# Shaping a Nanobody to Fit TonB

How does a binder cover a surface that is both greasy and charged? This site on TonB, an energy transducer from Bacteroidota, mixes aromatic and aliphatic side chains with arginines and lysines. Burying hydrocarbon is favorable, but stripping water from a charge is costly unless a polar partner takes its place.

The target sequence: MGLEAFYKYIGANYKIPEEVTKNKLKGRVFASFIVEKDGSLSNIKILRDMGYGTGEEAVRVLKESPKWKPGKINGKPVRTMYSLPISIKSE

The starting nanobody: QVQLVETGGGLVQAGGSLRLSCAASGRTSNIDTMAWFRQAPGTEREFVALIDYDGSPNYADSVKGRFVISRDNDKNMAYLQMNSLKSEDTAIYYCGAWVRLGKYNRKFYAYDRYWGQGTQVTVSS

The two are predicted to dock like this:
Amino acid sequence: MGLEAFYKYIGANYKIPEEVTKNKLKGRVFASFIVEKDGSLSNIKILRDMGYGTGEEAVRVLKESPKWKPGKINGKPVRTMYSLPISIKSE
Amino acid sequence: QVQLVETGGGLVQAGGSLRLSCAASGRTSNIDTMAWFRQAPGTEREFVALIDYDGSPNYADSVKGRFVISRDNDKNMAYLQMNSLKSEDTAIYYCGAWVRLGKYNRKFYAYDRYWGQGTQVTVSS
Repeated sequence: MGLEAFYKYIGANYKIPEEVTKNKLKGRVFASFIVEKDGSLSNIKILRDMGYGTGEEAVRVLKESPKWKPGKINGKPVRTMYSLPISIKSE
Repeated sequence: QVQLVETGGGLVQAGGSLRLSCAASGRTSNIDTMAWFRQAPGTEREFVALIDYDGSPNYADSVKGRFVISRDNDKNMAYLQMNSLKSEDTAIYYCGAWVRLGKYNRKFYAYDRYWGQGTQVTVSS
């Protein structure tokens, strides 16, 4: 999966905690992780969250995500670090 | 398109200080988060610090208390003040920026990500 597919996956699978929705909170969860050569994810870290379980939900969604397209140098797969926000709108 | 240019790297003695700058140019109106990551030879790029558009920062544990991130939204600049430098801080430091695209759906935004070319920081003991 690539970056565009990731945001589609998030839209379908990330469950915004009820406290965030009820109070119309806005914020972002910022995650980093390694895409391994086989497309699996490792070293998932939450660099910022909003509390209320928002970071934990990002970990769940990332652990359950389909395999990612590995990064490549000269056509060969390499381990690549990704850092991505999940911005929650309460509108 | 956004281009990021880092400056301020160099050679410094352990215990010293450096200040890195990151200038964003191009289509900068929707830059949201800016961040610093670093990479030493033989390692994966690692998180150092991030700062949201509202100025709220976050830091890796290894730099907390020593590094300070800030930004100037009018100039599209981010800064990293690095104090009490240690030899393990030696790395190429990369500026990152996340540009908010339109709504992906009613709950979430999508982002484009940009990196600078990096600036070398070398801390001698």

Every structure and binding verdict here comes from computation, not experiment. Numbering runs sequentially along each chain, without an antibody scheme. Each step changes the template, our best binder so far, and TonB residues are marked "target."

## 1. D32E, T33D, Y111L

In CDR1, D32 pairs with target R28 and T33 touches target F30. In CDR3, Y111 contacts target Y7, P85 and S87. Is the D32E/T33D/Y111L variant expected to bind worse?

Prediction: Yes, worse. Both acids pair with target R28, but L111 retains only the packing against target P85. The extra salt bridge probably cannot repay the lost ring.

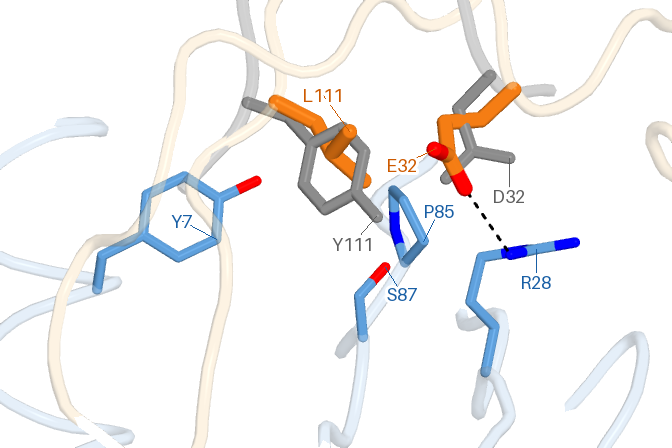
Y111L and D32E near target Y7, R28 and P85, with old side chains gray, new ones orange and target residues blue. Throughout, dashed lines are the polar contacts of just the one model drawn; the description keeps to bonds found in a majority of the models.

## 2. P57Y, N58W

In CDR2, the P57 backbone hydrogen-bonds to target R48, and N58 to the backbone of target L47. Does predicted binding get worse or better with P57Y and N58W?

Prediction: Most likely neither. W58 keeps its bond and leans on target R48, while Y57 finds no lasting partner. Added packing may offset lost backbone bonds.

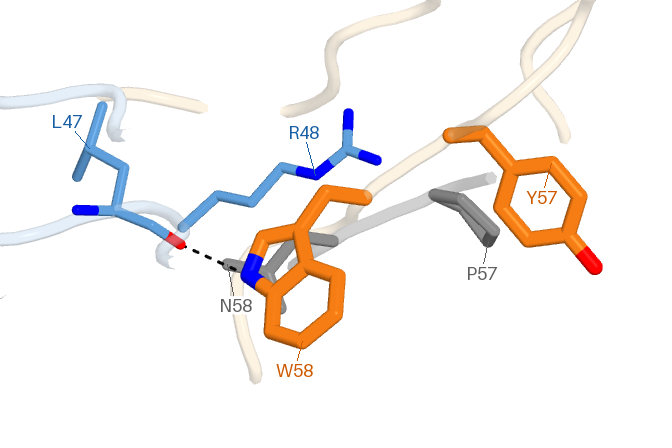
N58W and P57Y beside target L47 and R48.

## 3. L50A, Y104F, Y111N

L50 in CDR2 nestles among target F30, L47 and R48. In CDR3, Y104 meets target Y7 and K8, and Y111 also touches target Y7. Up, down, or flat: where do L50A, Y104F and Y111N send predicted binding?

Prediction: Down, sharply. No reliable complex emerges, so new contacts are unknown. Shrinking two packing residues plausibly leaves gaps.

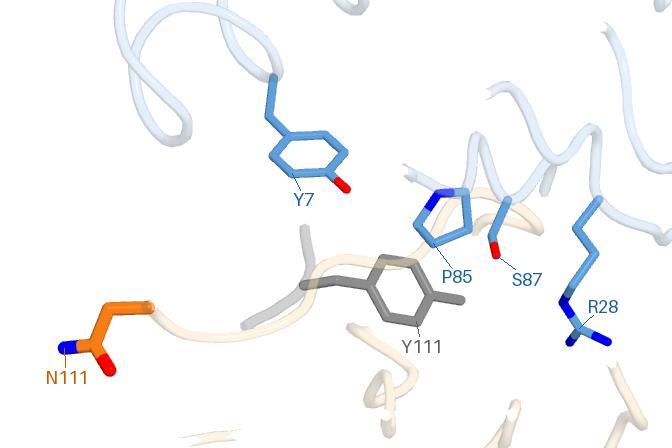
Y111N overlaid on the template's pose, with target Y7, P85 and S87.

## 4. D52W, Y104D

D52 in CDR2 forms salt bridges with target R28 and R48, while Y104 rests on the target helix. Should we expect D52W with Y104D to be a downgrade?

Prediction: No, essentially a lateral move. W52 lies against both arginines, and D104 pairs with target K89. These contacts may compensate for those surrendered.

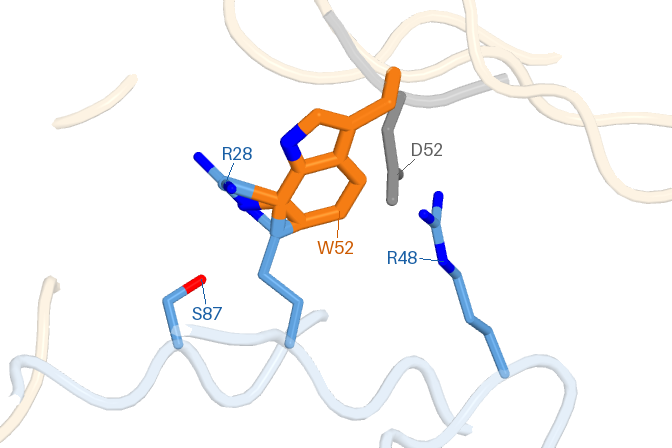
D52W beside target R28 and R48.

## 5. T33Q, D52S, Y111G

T33 touches target F30, D52 pairs with target R28 and R48, and Y111 covers target P85. Are T33Q, D52S and Y111G predicted to strengthen or weaken binding?

Prediction: Weaken it greatly. The binder's placement becomes uncertain, perhaps because a ring and a charge disappear together.

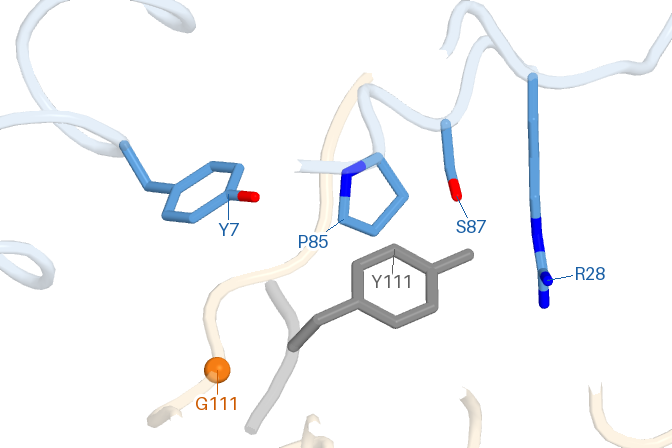
Y111G with target Y7, P85 and S87.

## 6. D52F, F108L, Y109F

D52 faces the target arginines. In CDR3, F108 sits among target I10, G11, Y14, I16 and I86, and Y109 lies along target S87 and K89. Plainly, should D52F, F108L and Y109F help or harm modelled binding?

Prediction: Harm it severely, leaving no dependable pose. Since position 52 accepts an aromatic in step 4 and Y109F keeps its ring, suspicion falls on leucine underfilling the pocket.

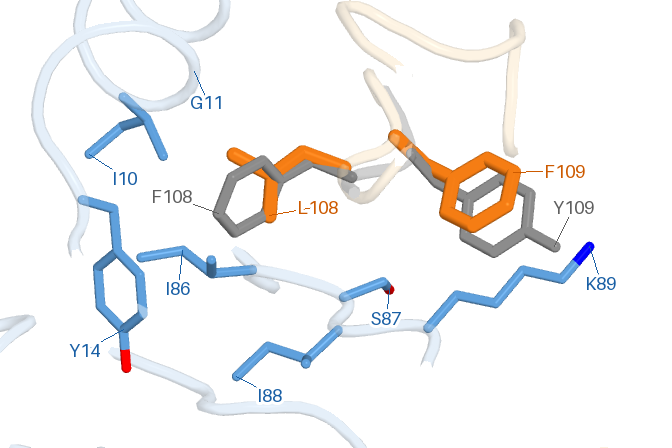
F108L and Y109F among target I10, Y14, I86 and K89.

## 7. S56R, N58D

The S56 backbone bonds to target R48, and N58 bonds to target L47. Is the S56R/N58D variant expected to bind worse?

Prediction: No, about equally. D58 gains a salt bridge to target R48 while D52 loses one to target R28, which looks like an even trade.

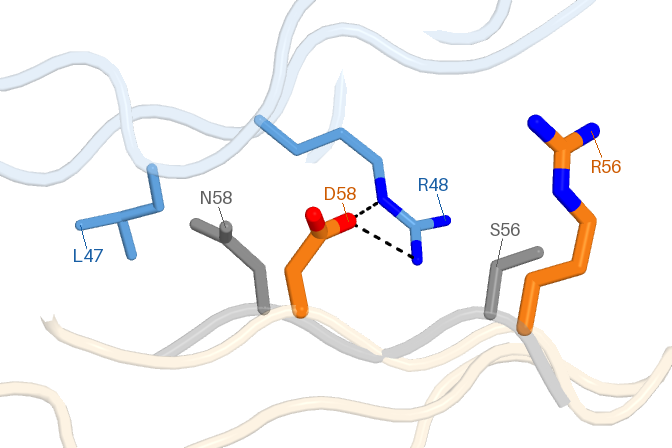
N58D and S56R near target L47 and R48.

## 8. K103Y, A110E, Y111F

In CDR3, K103 sits near the similarly charged target K89, A110 touches target Y7, and Y111 hydrogen-bonds to target S87. Can you tell whether K103Y, A110E and Y111F make predicted binding worse or better?

Prediction: Most likely neither. Y103 rests on target K89, and E110 still touches target Y7. F111 loses the hydrogen bond but preserves the packing, suggesting that the ring matters more than the hydroxyl.

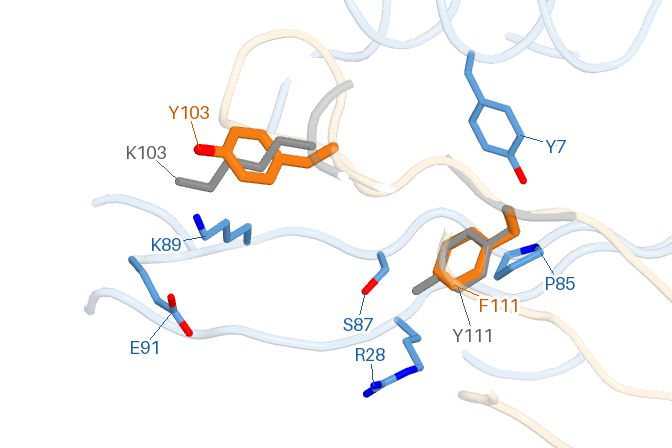
Y111F and K103Y with target Y7, P85, S87 and K89.

## 9. P57Q, W98S, Y111M

W98 in CDR3 contacts target F30, S83 and P85, also bonding to that serine's backbone. P57 meets target R48, and Y111 shares target P85. Do P57Q, W98S and Y111M move predicted binding up or down, or leave it flat?

Prediction: Far down, with no trustworthy arrangement. Removing both rings around target P85 probably hollows out the interface.

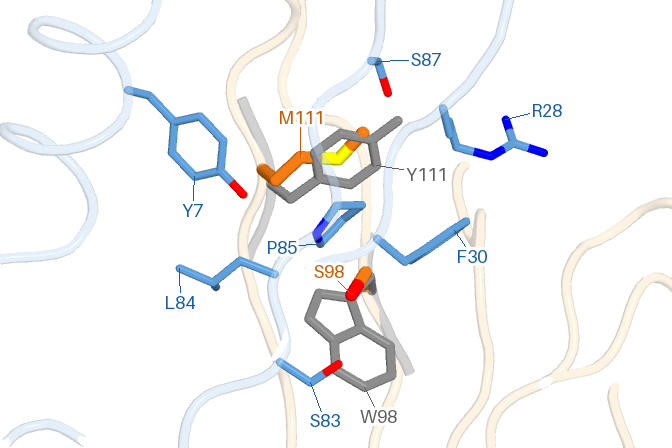
Y111M and W98S near target F30, S83 and P85.

## 10. D32S, L50N, D52T

D32 and D52 both pair with target R28, and L50 lies against target F30. Would you expect D32S, L50N and D52T to downgrade the template?

Prediction: Yes, a major downgrade. The complex cannot be placed reliably. Two acids vanish and a greasy contact turns polar, and either loss could be responsible.

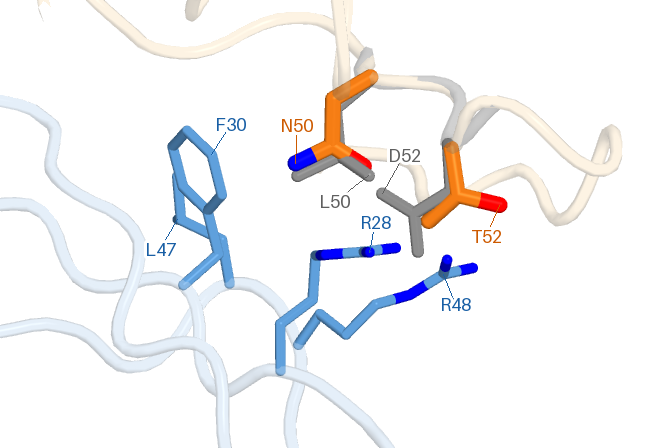
L50N and D52T overlaid on the template's pose, with target R28, F30 and R48.

## 11. Y104F, K107R, A110G

Y104 and A110 touch target Y7, while nearby K107 contacts target I16 and the backbone of target K89. Are Y104F, K107R and A110G predicted to strengthen or weaken binding?

Prediction: Neither; it stays about the same. R107 preserves its contacts, F104 keeps its packing without the hydrogen bond, and G110 only grazes target Y7. The hydroxyl and methyl apparently contribute little.

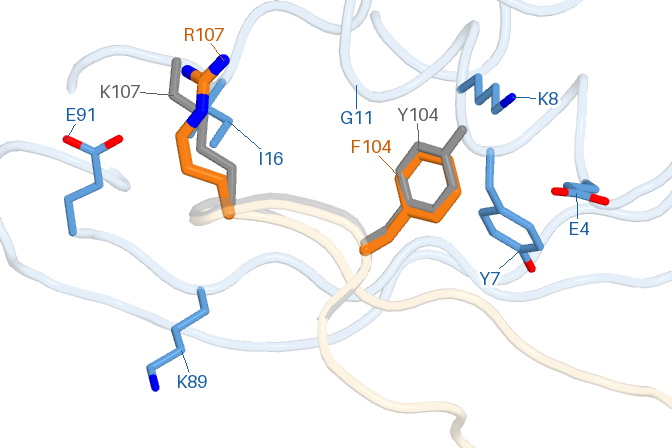
K107R and Y104F with target Y7, K8, I16 and K89.

## 12. N58A, R113E

N58 bonds to the backbone of target L47, and R113 in CDR3 skims target M81, Y82 and S83. Do N58A and R113E help or harm predicted binding?

Prediction: They help, and both enter the template. A58 rests against target R48, while E113 only brushes target S83. The contacts offer little explanation, though a more negative binder may suit this basic site.

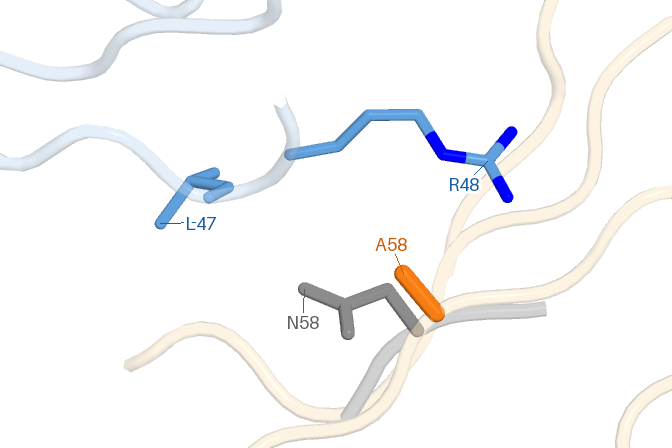
N58A beside target L47 and R48.

## 13. K107H, Y109D

K107 touches target I16, and Y109 covers target S87 and K89. Is the K107H/Y109D variant expected to bind worse?

Prediction: No, about equally, so the template stands. H107 hydrogen-bonds to the backbone of target K89, and D109 pairs with that lysine's charge. The polar gains may just balance the lost tyrosine packing.

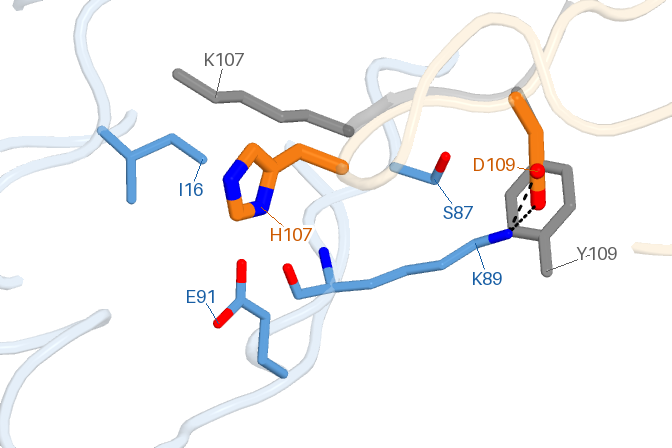
K107H and Y109D near target I16, S87 and K89.

## 14. L50R, S56A, Y111F

L50 contacts target F30 and R48, S56 bonds to that arginine, and Y111 bonds to target S87. Does predicted binding get worse or better with L50R, S56A and Y111F?

Prediction: Much worse, most likely, and no convincing pose remains. Step 8 tolerates Y111F, so the likelier culprit is R50, a positive charge in a greasy spot beside target R48.

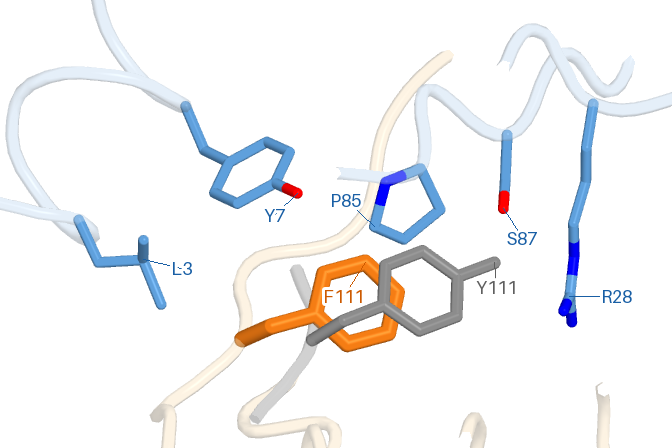
Y111F with target Y7, P85 and S87.

## 15. D52E, S56T, Y111D

D52 and S56 engage target R48, while Y111 spans target Y7, P85 and S87. Up, down, or flat: how do D52E, S56T and Y111D affect modelled binding?

Prediction: Down. E52 keeps its salt bridge, and T56 touches target R48. D111 pairs with target R28 but stops packing against target Y7 and S87. Charge seems a poor substitute for this ring.

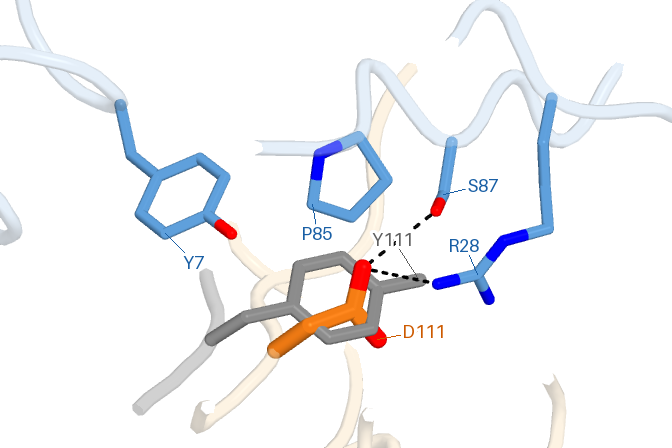
Y111D near target Y7, R28 and S87.

## 16. D32E, L50Q, A58E

D32 pairs with target R28, L50 touches target F30, and both L50 and A58 meet target R48. Should we expect a downgrade from D32E, L50Q and A58E?

Prediction: Yes, a steep one, with no credible complex. Replacing L50 again accompanies a large loss, hinting that its nonpolar fit matters.

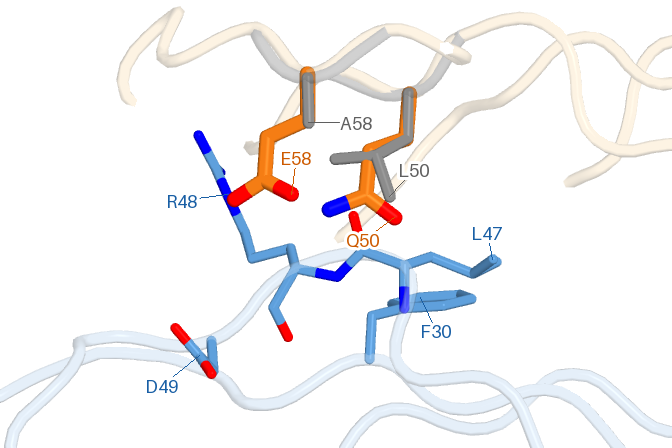
L50Q and A58E overlaid on the template's pose, with target F30, L47 and R48.

## 17. P57T, R100I, Y104V

The P57 backbone bonds to target R48, and R100 in CDR3 lies near target R28. Y104 has no consistent partner in this template. Are P57T, R100I and Y104V predicted to strengthen or weaken binding?

Prediction: Strengthen it, and all three carry forward. V104 settles against target Y7, and neighboring N105 bonds to the backbone of target G11. T57 and I100 make little or no contact. Relieved charge repulsion and better helix packing may both contribute.

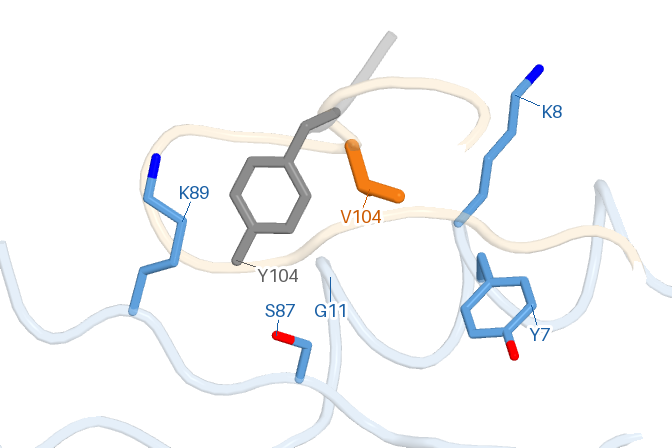
Y104V beside target Y7, K8 and G11.

## 18. K107H, Y109D, A110S

K107 meets target I16 and K89, Y109 covers target S87 and K89, and A110 touches target Y7. Plainly, do K107H, Y109D and A110S help or harm predicted binding?

Prediction: They help, and join the template. H107 adds a hydrogen bond to the backbone of target K89, D109 forms a salt bridge with that lysine, and S110 stays against target Y7. The first two changes are neutral together in step 13, so the difference may lie in A110S or the newer template.

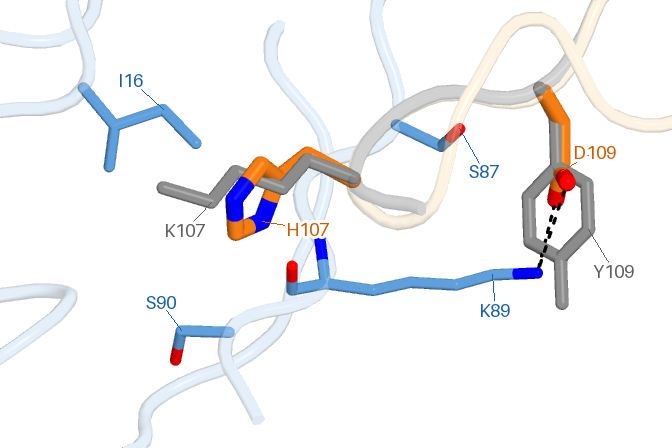
K107H and Y109D with target I16, S87 and K89.

## 19. L50M, V104Y, Y111D

L50 contacts target F30 and R48, V104 touches target Y7, and Y111 spans target Y7, P85 and S87. Is the L50M/V104Y/Y111D variant expected to bind worse?

Prediction: Yes, far worse, and its position is unresolved. Losing the ring at 111 probably hurts, as in step 15, and the other changes may compound the damage.

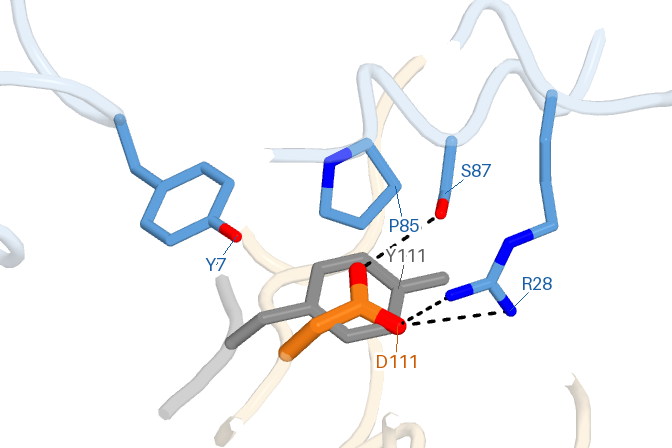
Y111D among target Y7, P85 and S87.

## What the target asks of a binder

The best design comes from step 18: QVQLVETGGGLVQAGGSLRLSCAASGRTSNIDTMAWFRQAPGTEREFVALIDYDGSTAYADSVKGRFVISRDNDKNMAYLQMNSLKSEDTAIYYCGAWVILGKVNRHFDSYDEYWGQGTQVTVSS

It combines P57T, N58A, R100I, Y104V, K107H, Y109D, A110S and R113E. Its predicted binding is far better than the starting nanobody's, with moderate confidence in the modelled interface.

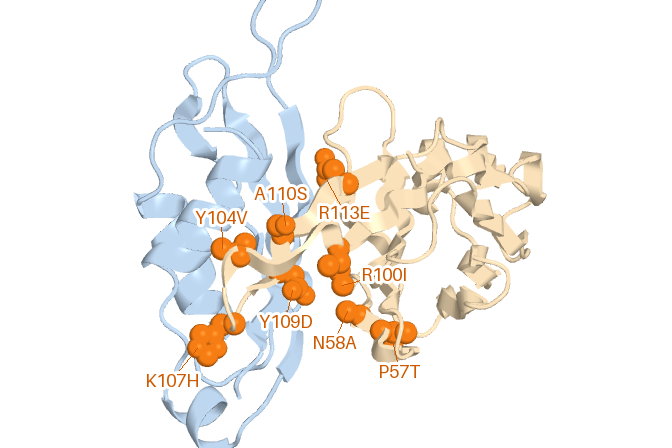
The final complex, with the target pale blue, the binder pale orange and changed side chains as orange spheres.

Because every step bundles changes, individual roles remain inferences. The predictions favor a nonpolar core on the binder: leucine at 50 against target F30, tryptophan at 98 over target S83 and P85, phenylalanine at 108 beside target I10 and I86, and an aromatic ring at 111 across target Y7 and P85. Framework residues F37, E44, R45 and F47 also make contact but go untested.

Around that core, they favor less positive charge. Binder acids at 32, 52 and 109 face target R28, R48 and K89, although 52 also tolerates tryptophan. Histidine at 107 bonds to the target backbone, compact residues serve at 58 and 104, and the arginines at 100 and 113 are gone. The predictions disfavor replacing L50 or trading a core ring for a smaller or charged side chain, even when the trade buys a salt bridge.